# Side-chain replacements in a minibinder against Mesorhabditis gluconokinase

The surface considered here was a mostly helical patch of Mesorhabditis gluconokinase, where nonpolar side chains lay among charged and polar ones. The binder was a 64-residue protein with two helices joined by an acidic loop. All structures and binding effects described below were computed, and none was measured.

Target sequence: MPVLDFPAIIYVMGTSGSGKSTIGEALAKKLPIGYAFIDGDHFHPPENREKMAKGIPLNDADRLPWLCAIHDHAQAHKKLVVACSALKSTYRAILRENLDAFFVFLKVDREILKQRMESRVGHFISPTLLDSQLATLEHPKDEPNFLIVQNNGELAVDRLVEEIIERIDERGNE

Starting binder sequence: QRNREEARALFKLVFSALEEYRRRRAAADDGSGDDDDDDDSPSDEEIIRIFIRAFRIILRPLRQ

Each design was made from, and compared with, the best one so far, called the reference. Replacements always refer to the binder. The first reference was the starting sequence, which could not be placed reliably on the target.

## 1. Positions 20 and 53

Predicted affinity after p.Glu20Arg in helix 1 and p.Arg53Asn in helix 2 stood below that of the reference. The replacements reversed one charge and removed another, but neither model had a dependable binding mode, so contacts could not explain the loss. Both were discarded.

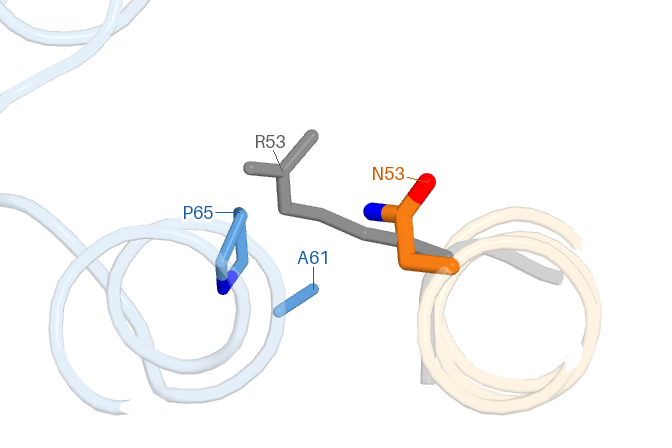
Close-up of p.Arg53Asn with target Ala61 and Pro65, the old binder laid onto the new pose (old side chain gray, new orange, target residues blue). In every panel, a dashed line is a polar contact in that particular model; some don't hold up in repeat predictions, and the text doesn't count them.

## 2. Positions 39 and 60

The computed consequence of p.Asp39Val in the loop and p.Arg60Tyr in helix 2 was roughly preserved binding. Val39 found no lasting partner, and Tyr60 only grazed target Asn98. Such marginal contact was consistent with the small effect, and the reference was retained.

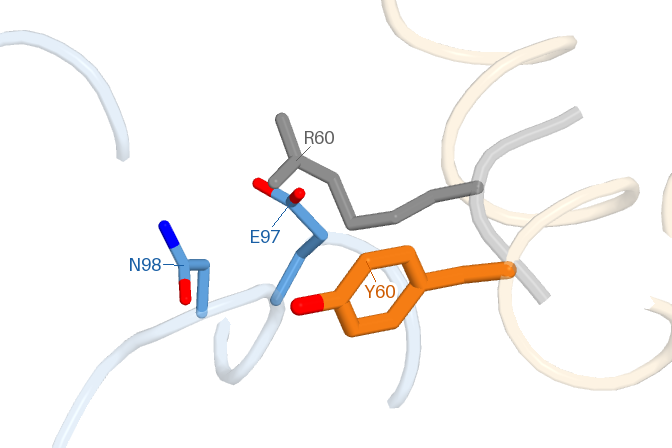
Close-up of p.Arg60Tyr with target Glu97 and Asn98.

## 3. Positions 40 and 57

Swapping in p.Asp40Phe in the loop and p.Ile57Met in helix 2 left an about equally good predicted binder. An added aromatic ring and a more flexible nonpolar side chain did not settle the placement on the target. Neither was kept.

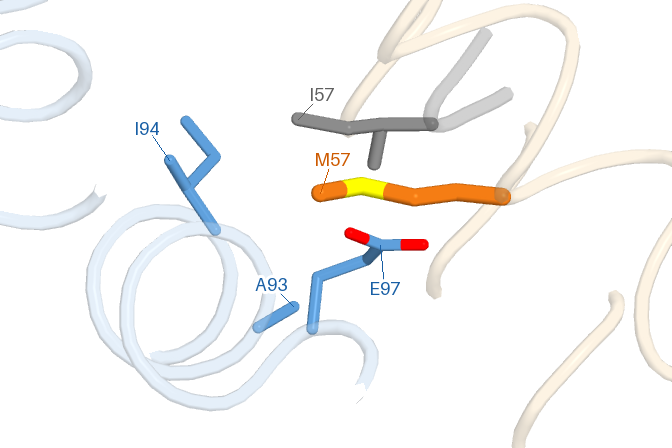
Close-up of p.Ile57Met with target Ala93, Ile94 and Glu97.

## 4. Positions 13, 21, 50 and 53

With p.Leu13Ser and p.Tyr21Ile in helix 1, and p.Ile50Val and p.Arg53Met in helix 2, predicted affinity fell. Most of these replacements reduced side-chain bulk, but the binding mode remained uncertain and no cause could be assigned. The set was dropped.

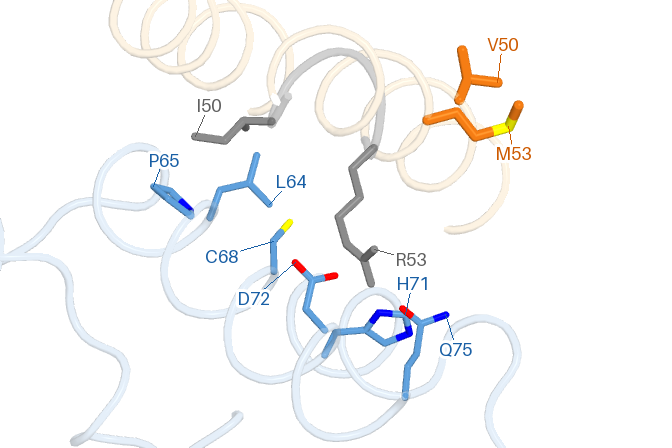
Close-up of p.Arg53Met and p.Ile50Val with target Leu64, Pro65, Cys68, His71, Asp72 and Gln75.

## 5. Positions 10, 42 and 53

The predicted effect of p.Leu10Ala in helix 1, with p.Pro42Lys and p.Arg53Leu in helix 2, was weaker binding. There were again no trustworthy contacts to compare, and the reference stood. Every design that had removed the positive charge at binder position 53 had fared worse, although always alongside other replacements.

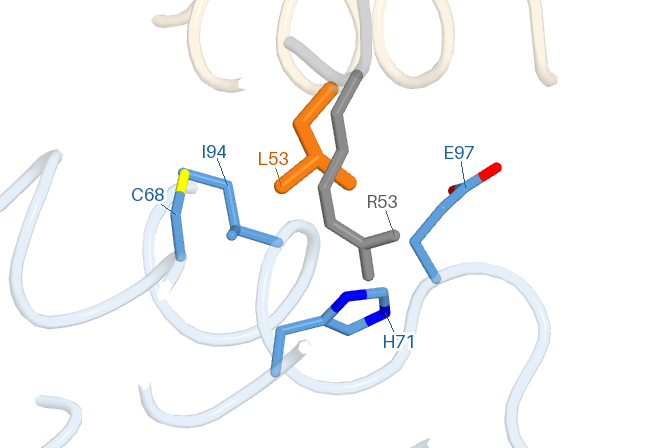
Close-up of p.Arg53Leu with target Cys68, His71, Ile94 and Glu97, the old binder laid onto the new pose.

## 6. Positions 17, 20, 24 and 42

Relative to the reference, the design with p.Ala17His, p.Glu20Leu and p.Arg24Thr in helix 1 and p.Pro42Leu in helix 2 was predicted to bind worse. Much of one face of helix 1 was altered, but with no settled placement the decline went unexplained. Nothing was carried forward.

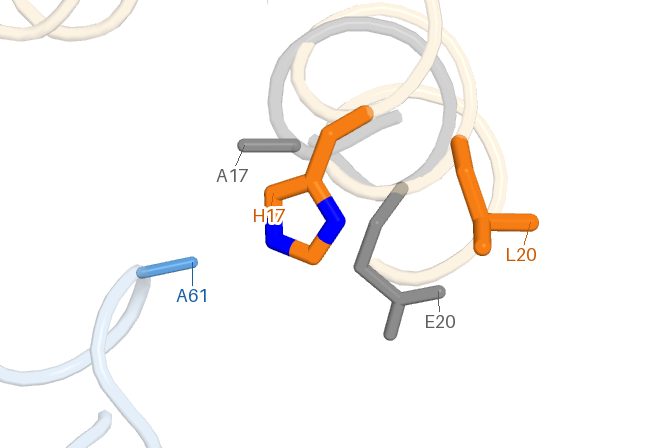
Close-up of p.Ala17His and p.Glu20Leu with target Ala61.

## 7. Positions 43 and 54

Modelled affinity after p.Ser43Ala and p.Ala54Val, both in helix 2, stood above that of the reference. The binder now had a defined position, in which Ala43 made no persistent contact and Val54 lightly touched target Leu64 and Ile94. Valine may have extended the nonpolar face toward those residues, though so light a contact hardly explained the gain, and neither replacement was tested alone. This design became the reference.

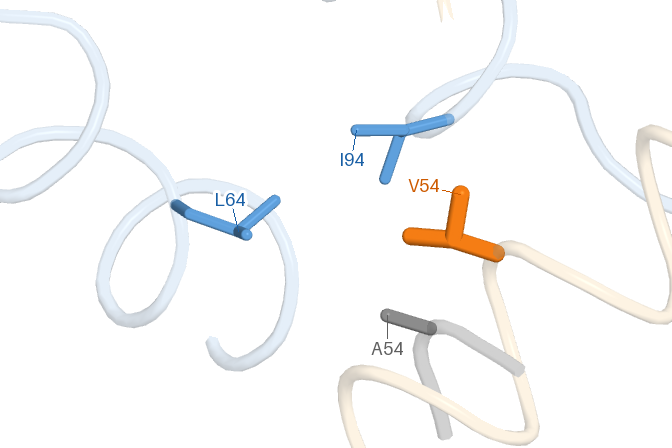
Close-up of p.Ala54Val with target Leu64 and Ile94.

## 8. Positions 13 and 57

The predicted consequence of p.Leu13Asn in helix 1 and p.Ile57Val in helix 2 was weakened binding. Binder Leu13 had rested against target Asp60, Leu64, Thr90 and Tyr91, and binder Ile57 against target Ile94 and Glu97. Afterward the binder could no longer be placed reliably. A polar amide at one site and a shorter side chain at the other plausibly covered this partly nonpolar surface less well. Both were rejected.

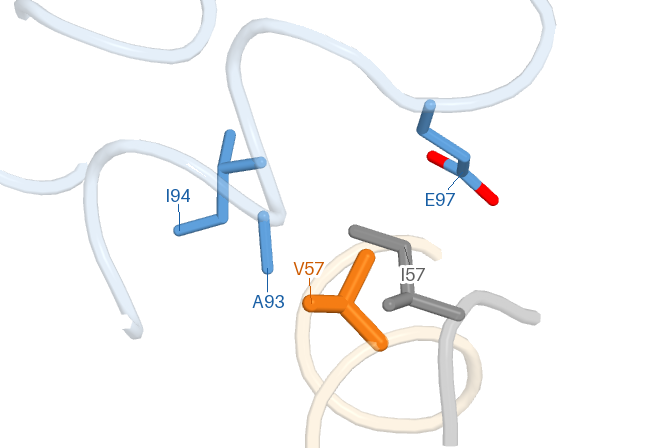
Close-up of p.Ile57Val with target Ala93, Ile94 and Glu97.

## 9. Positions 2, 6 and 10

Swapping in p.Arg2Lys, p.Glu6Val and p.Leu10Ile, all in helix 1, left a much weaker predicted binder. In the reference, Arg2 had hydrogen-bonded to the backbone of target Asp142, while lying near the like-charged target Arg96. Binder Glu6 had formed a salt bridge with Arg96, and Leu10 had lain against target Thr90 and Ile94.

The new model lost its defined binding mode. Valine could not replace the polar interaction, and two β-branched residues may have destabilized the helix, but these effects were not separated. The reference was unchanged.

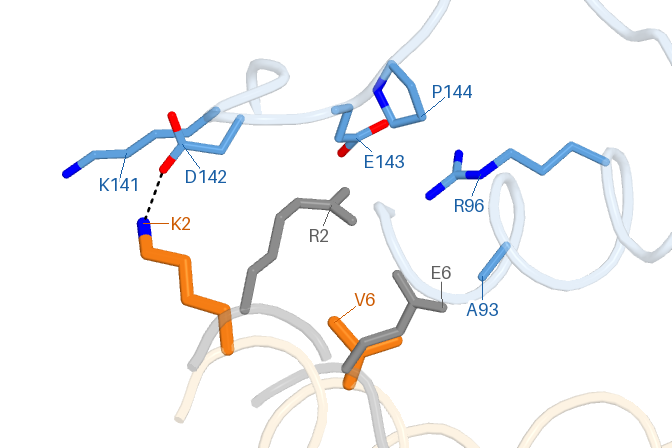
Close-up of p.Arg2Lys and p.Glu6Val with target Ala93, Arg96, Lys141, Asp142, Glu143 and Pro144.

## 10. Positions 6, 13, 53 and 57

With p.Glu6Gln and p.Leu13Met in helix 1, and p.Arg53Lys and p.Ile57Met in helix 2, predicted affinity rose. Gln6 stayed against target Ala93 but gave up the salt bridge to Arg96, which was evidently dispensable. Met13 exchanged contact with target Thr90 for Ile94, and Met57 extended to target His71.

Lys53 kept the salt bridge to target Asp72 and hydrogen-bonded to target His71 and Gln75, whereas arginine had bonded to the backbone of Cys68. Binder Arg49 also paired with Asp72. Flexible side chains may have fitted this surface better, although no single replacement could be credited. All four entered the new reference.

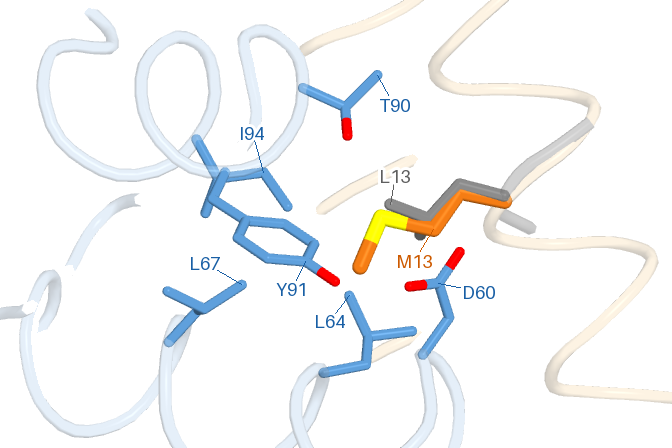
Close-up of p.Leu13Met with target Asp60, Leu64, Leu67, Thr90, Tyr91 and Ile94.

## 11. Positions 13 and 53

The expected effect of the reversions p.Met13Leu and p.Lys53Arg was weaker binding. Leu13 touched target Thr90 in place of Ile94. Arg53 retained its bonds to target His71 and Asp72 but not Gln75. Binder Arg49 lost its salt bridge, and Met57 left target His71. The decline may have reflected this overall loosening more than either residue's identity. Met13 and Lys53 were retained.

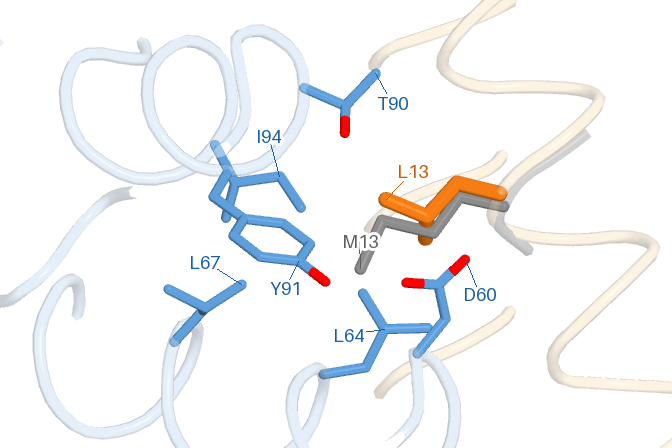
Close-up of p.Met13Leu with target Asp60, Leu64, Leu67, Thr90, Tyr91 and Ile94.

## 12. Positions 9, 20 and 50

Relative to the reference, the design with p.Ala9Leu and p.Glu20Asp in helix 1 and p.Ile50Ala in helix 2 was predicted to bind far better. Ala9 had only brushed target Thr90, whereas Leu9 lay across Ser89, Thr90 and Ala93. Asp20 kept the contact with target Ala61, reached Asn59 and hydrogen-bonded to the backbone of Asp60, despite their like charges. Ala50 still met target Leu64, Pro65 and Cys68, as isoleucine had.

Binder Gln6 also gained hydrogen bonds to target Arg96 and the Ala93 backbone, while the Arg49 salt bridge was lost. Adding bulk on one helix and trimming it on the other may have seated the binder more closely. The three replacements, tested only together, were adopted in the new reference.

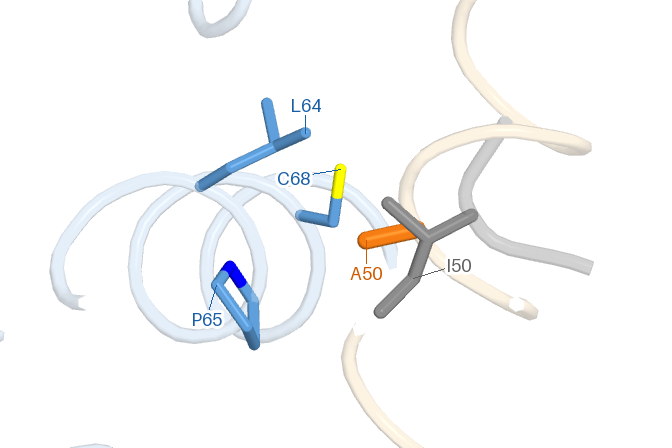
Close-up of p.Ile50Ala with target Leu64, Pro65 and Cys68.

## 13. Positions 12 and 24

Computed affinity after p.Lys12Glu and p.Arg24Gln in helix 1 stood about level with that of the reference. Glu12 leaned on target Thr90 as lysine had. Gln24 traded the arginine's salt bridge with target Asp62 for a hydrogen bond to Asn59. Neither positive charge appeared essential, and the reference was kept.

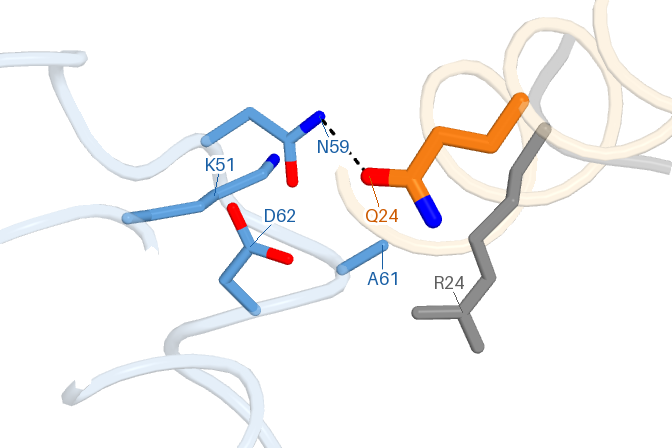
Close-up of p.Arg24Gln with target Lys51, Asn59, Ala61 and Asp62.

## 14. Positions 12 and 46

The modelled consequence of p.Lys12Glu in helix 1 and p.Glu46Tyr in helix 2 was greatly weakened binding. Glu46 had fitted against target Pro45 and Pro65, whereas Tyr46 only skimmed Pro65. Glu12 lost steady contact with target Thr90, and binder Gln6 lost its bonds to target Arg96 and the Ala93 backbone.

Because Glu12 had been tolerated in design 13, tyrosine was the likelier cause. Its rigid ring may have fitted poorly beside the prolines and shifted the binder. The pair was discarded.

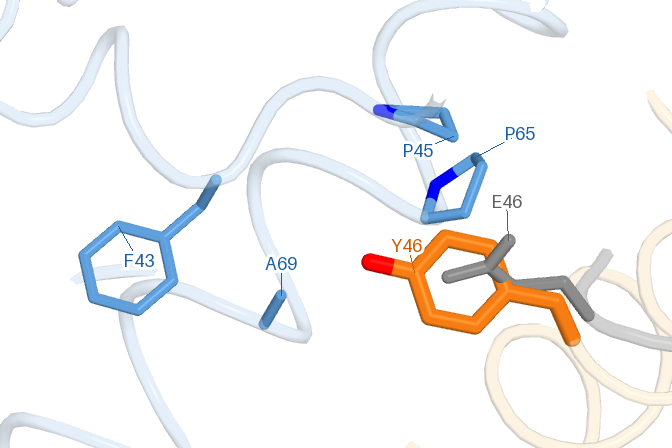
Close-up of p.Glu46Tyr with target Phe43, Pro45, Pro65 and Ala69.

## 15. Positions 13, 14, 46 and 53

Swapping in p.Met13Leu and p.Val14Leu in helix 1, with p.Glu46Arg and p.Lys53Arg in helix 2, left a comparable predicted binder. Leu13 matched the contacts of methionine, including target Ile94, and position 14 stayed without a steady partner. Arg53 retained the bonds to target His71, Asp72 and Gln75. Arg46 kept both proline contacts and turned a like-charge approach to target Glu47 into a salt bridge, while binder Arg24 lost its bridge to target Asp62.

The reversions of design 11 thus carried no net predicted cost here, perhaps because their contacts survived or because Arg46 compensated. The reference stood.

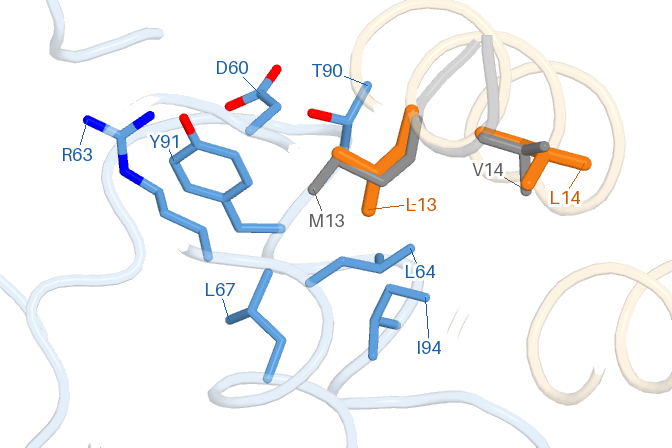
Close-up of p.Met13Leu and p.Val14Leu with target Asp60, Arg63, Leu64, Leu67, Thr90, Tyr91 and Ile94.

## 16. Positions 6, 12, 17 and 47

With p.Gln6His, p.Lys12His and p.Ala17Trp in helix 1 and p.Ile47Val in helix 2, predicted affinity fell sharply. Gln6 had hydrogen-bonded to target Ala93, Arg96 and Glu97, and Lys12 had touched Thr90. Binder Ala17 had sat against target Asp60 and Leu64, and binder Ile47 against Ala61 and Pro65. No reliable placement remained. Tryptophan may have overfilled the space alanine occupied, and histidine may have failed to reproduce the glutamine's bonds, but neither was isolated. None was kept.

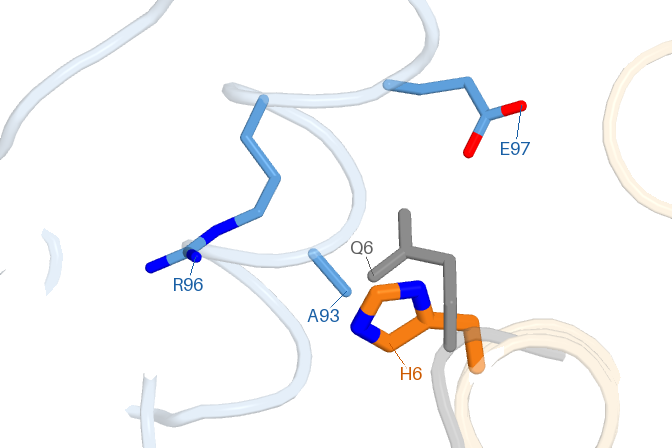
Close-up of p.Gln6His with target Ala93, Arg96 and Glu97.

## Final design and the preferences of the target

Design 12 was the best overall, combining the replacements from designs 7, 10 and 12. It had a well-defined modelled interface and was predicted to bind far better than the starting sequence.

Final binder sequence: QRNREQARLLFKMVFSALEDYRRRRAAADDGSGDDDDDDDSPADEEIIRAFIKVFRMILRPLRQ

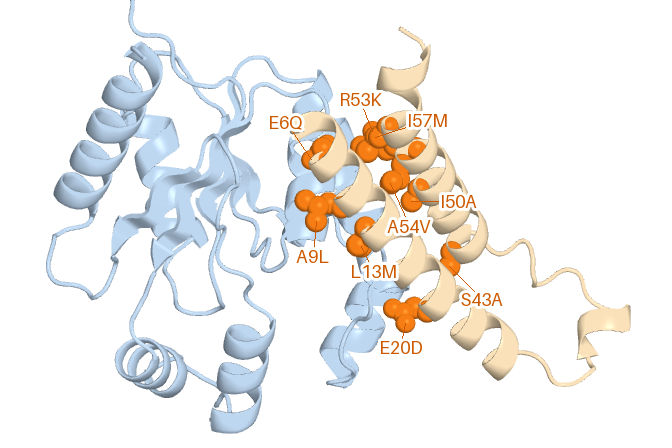
The final complex, with the target pale blue, the binder pale orange and side chains that differ from the start as orange spheres.

The predictions favored nonpolar coverage of the target around Leu64, Pro65, Thr90, Ala93 and Ile94. The binder supplied this through Leu9, Leu10, Met13, Ile47, Phe51, Val54 and Met57, with small alanines at positions 17 and 50. Leucine could serve at position 13 in some settings.

Around this core, they favored binder Gln6 facing target Arg96 and Glu97, binder Ser16 and Asp20 beside target Asp60, and a positive residue at position 53 facing target His71, Asp72 and Gln75. Position 46 accepted a long, flexible side chain of either charge, and positions 12 and 24 tolerated some change.

Although inferred from combined replacements, the features to avoid were small polar residues at binder position 13, loss of charge at 53, valine or histidine at 6, and bulky aromatic rings at 17 or 46.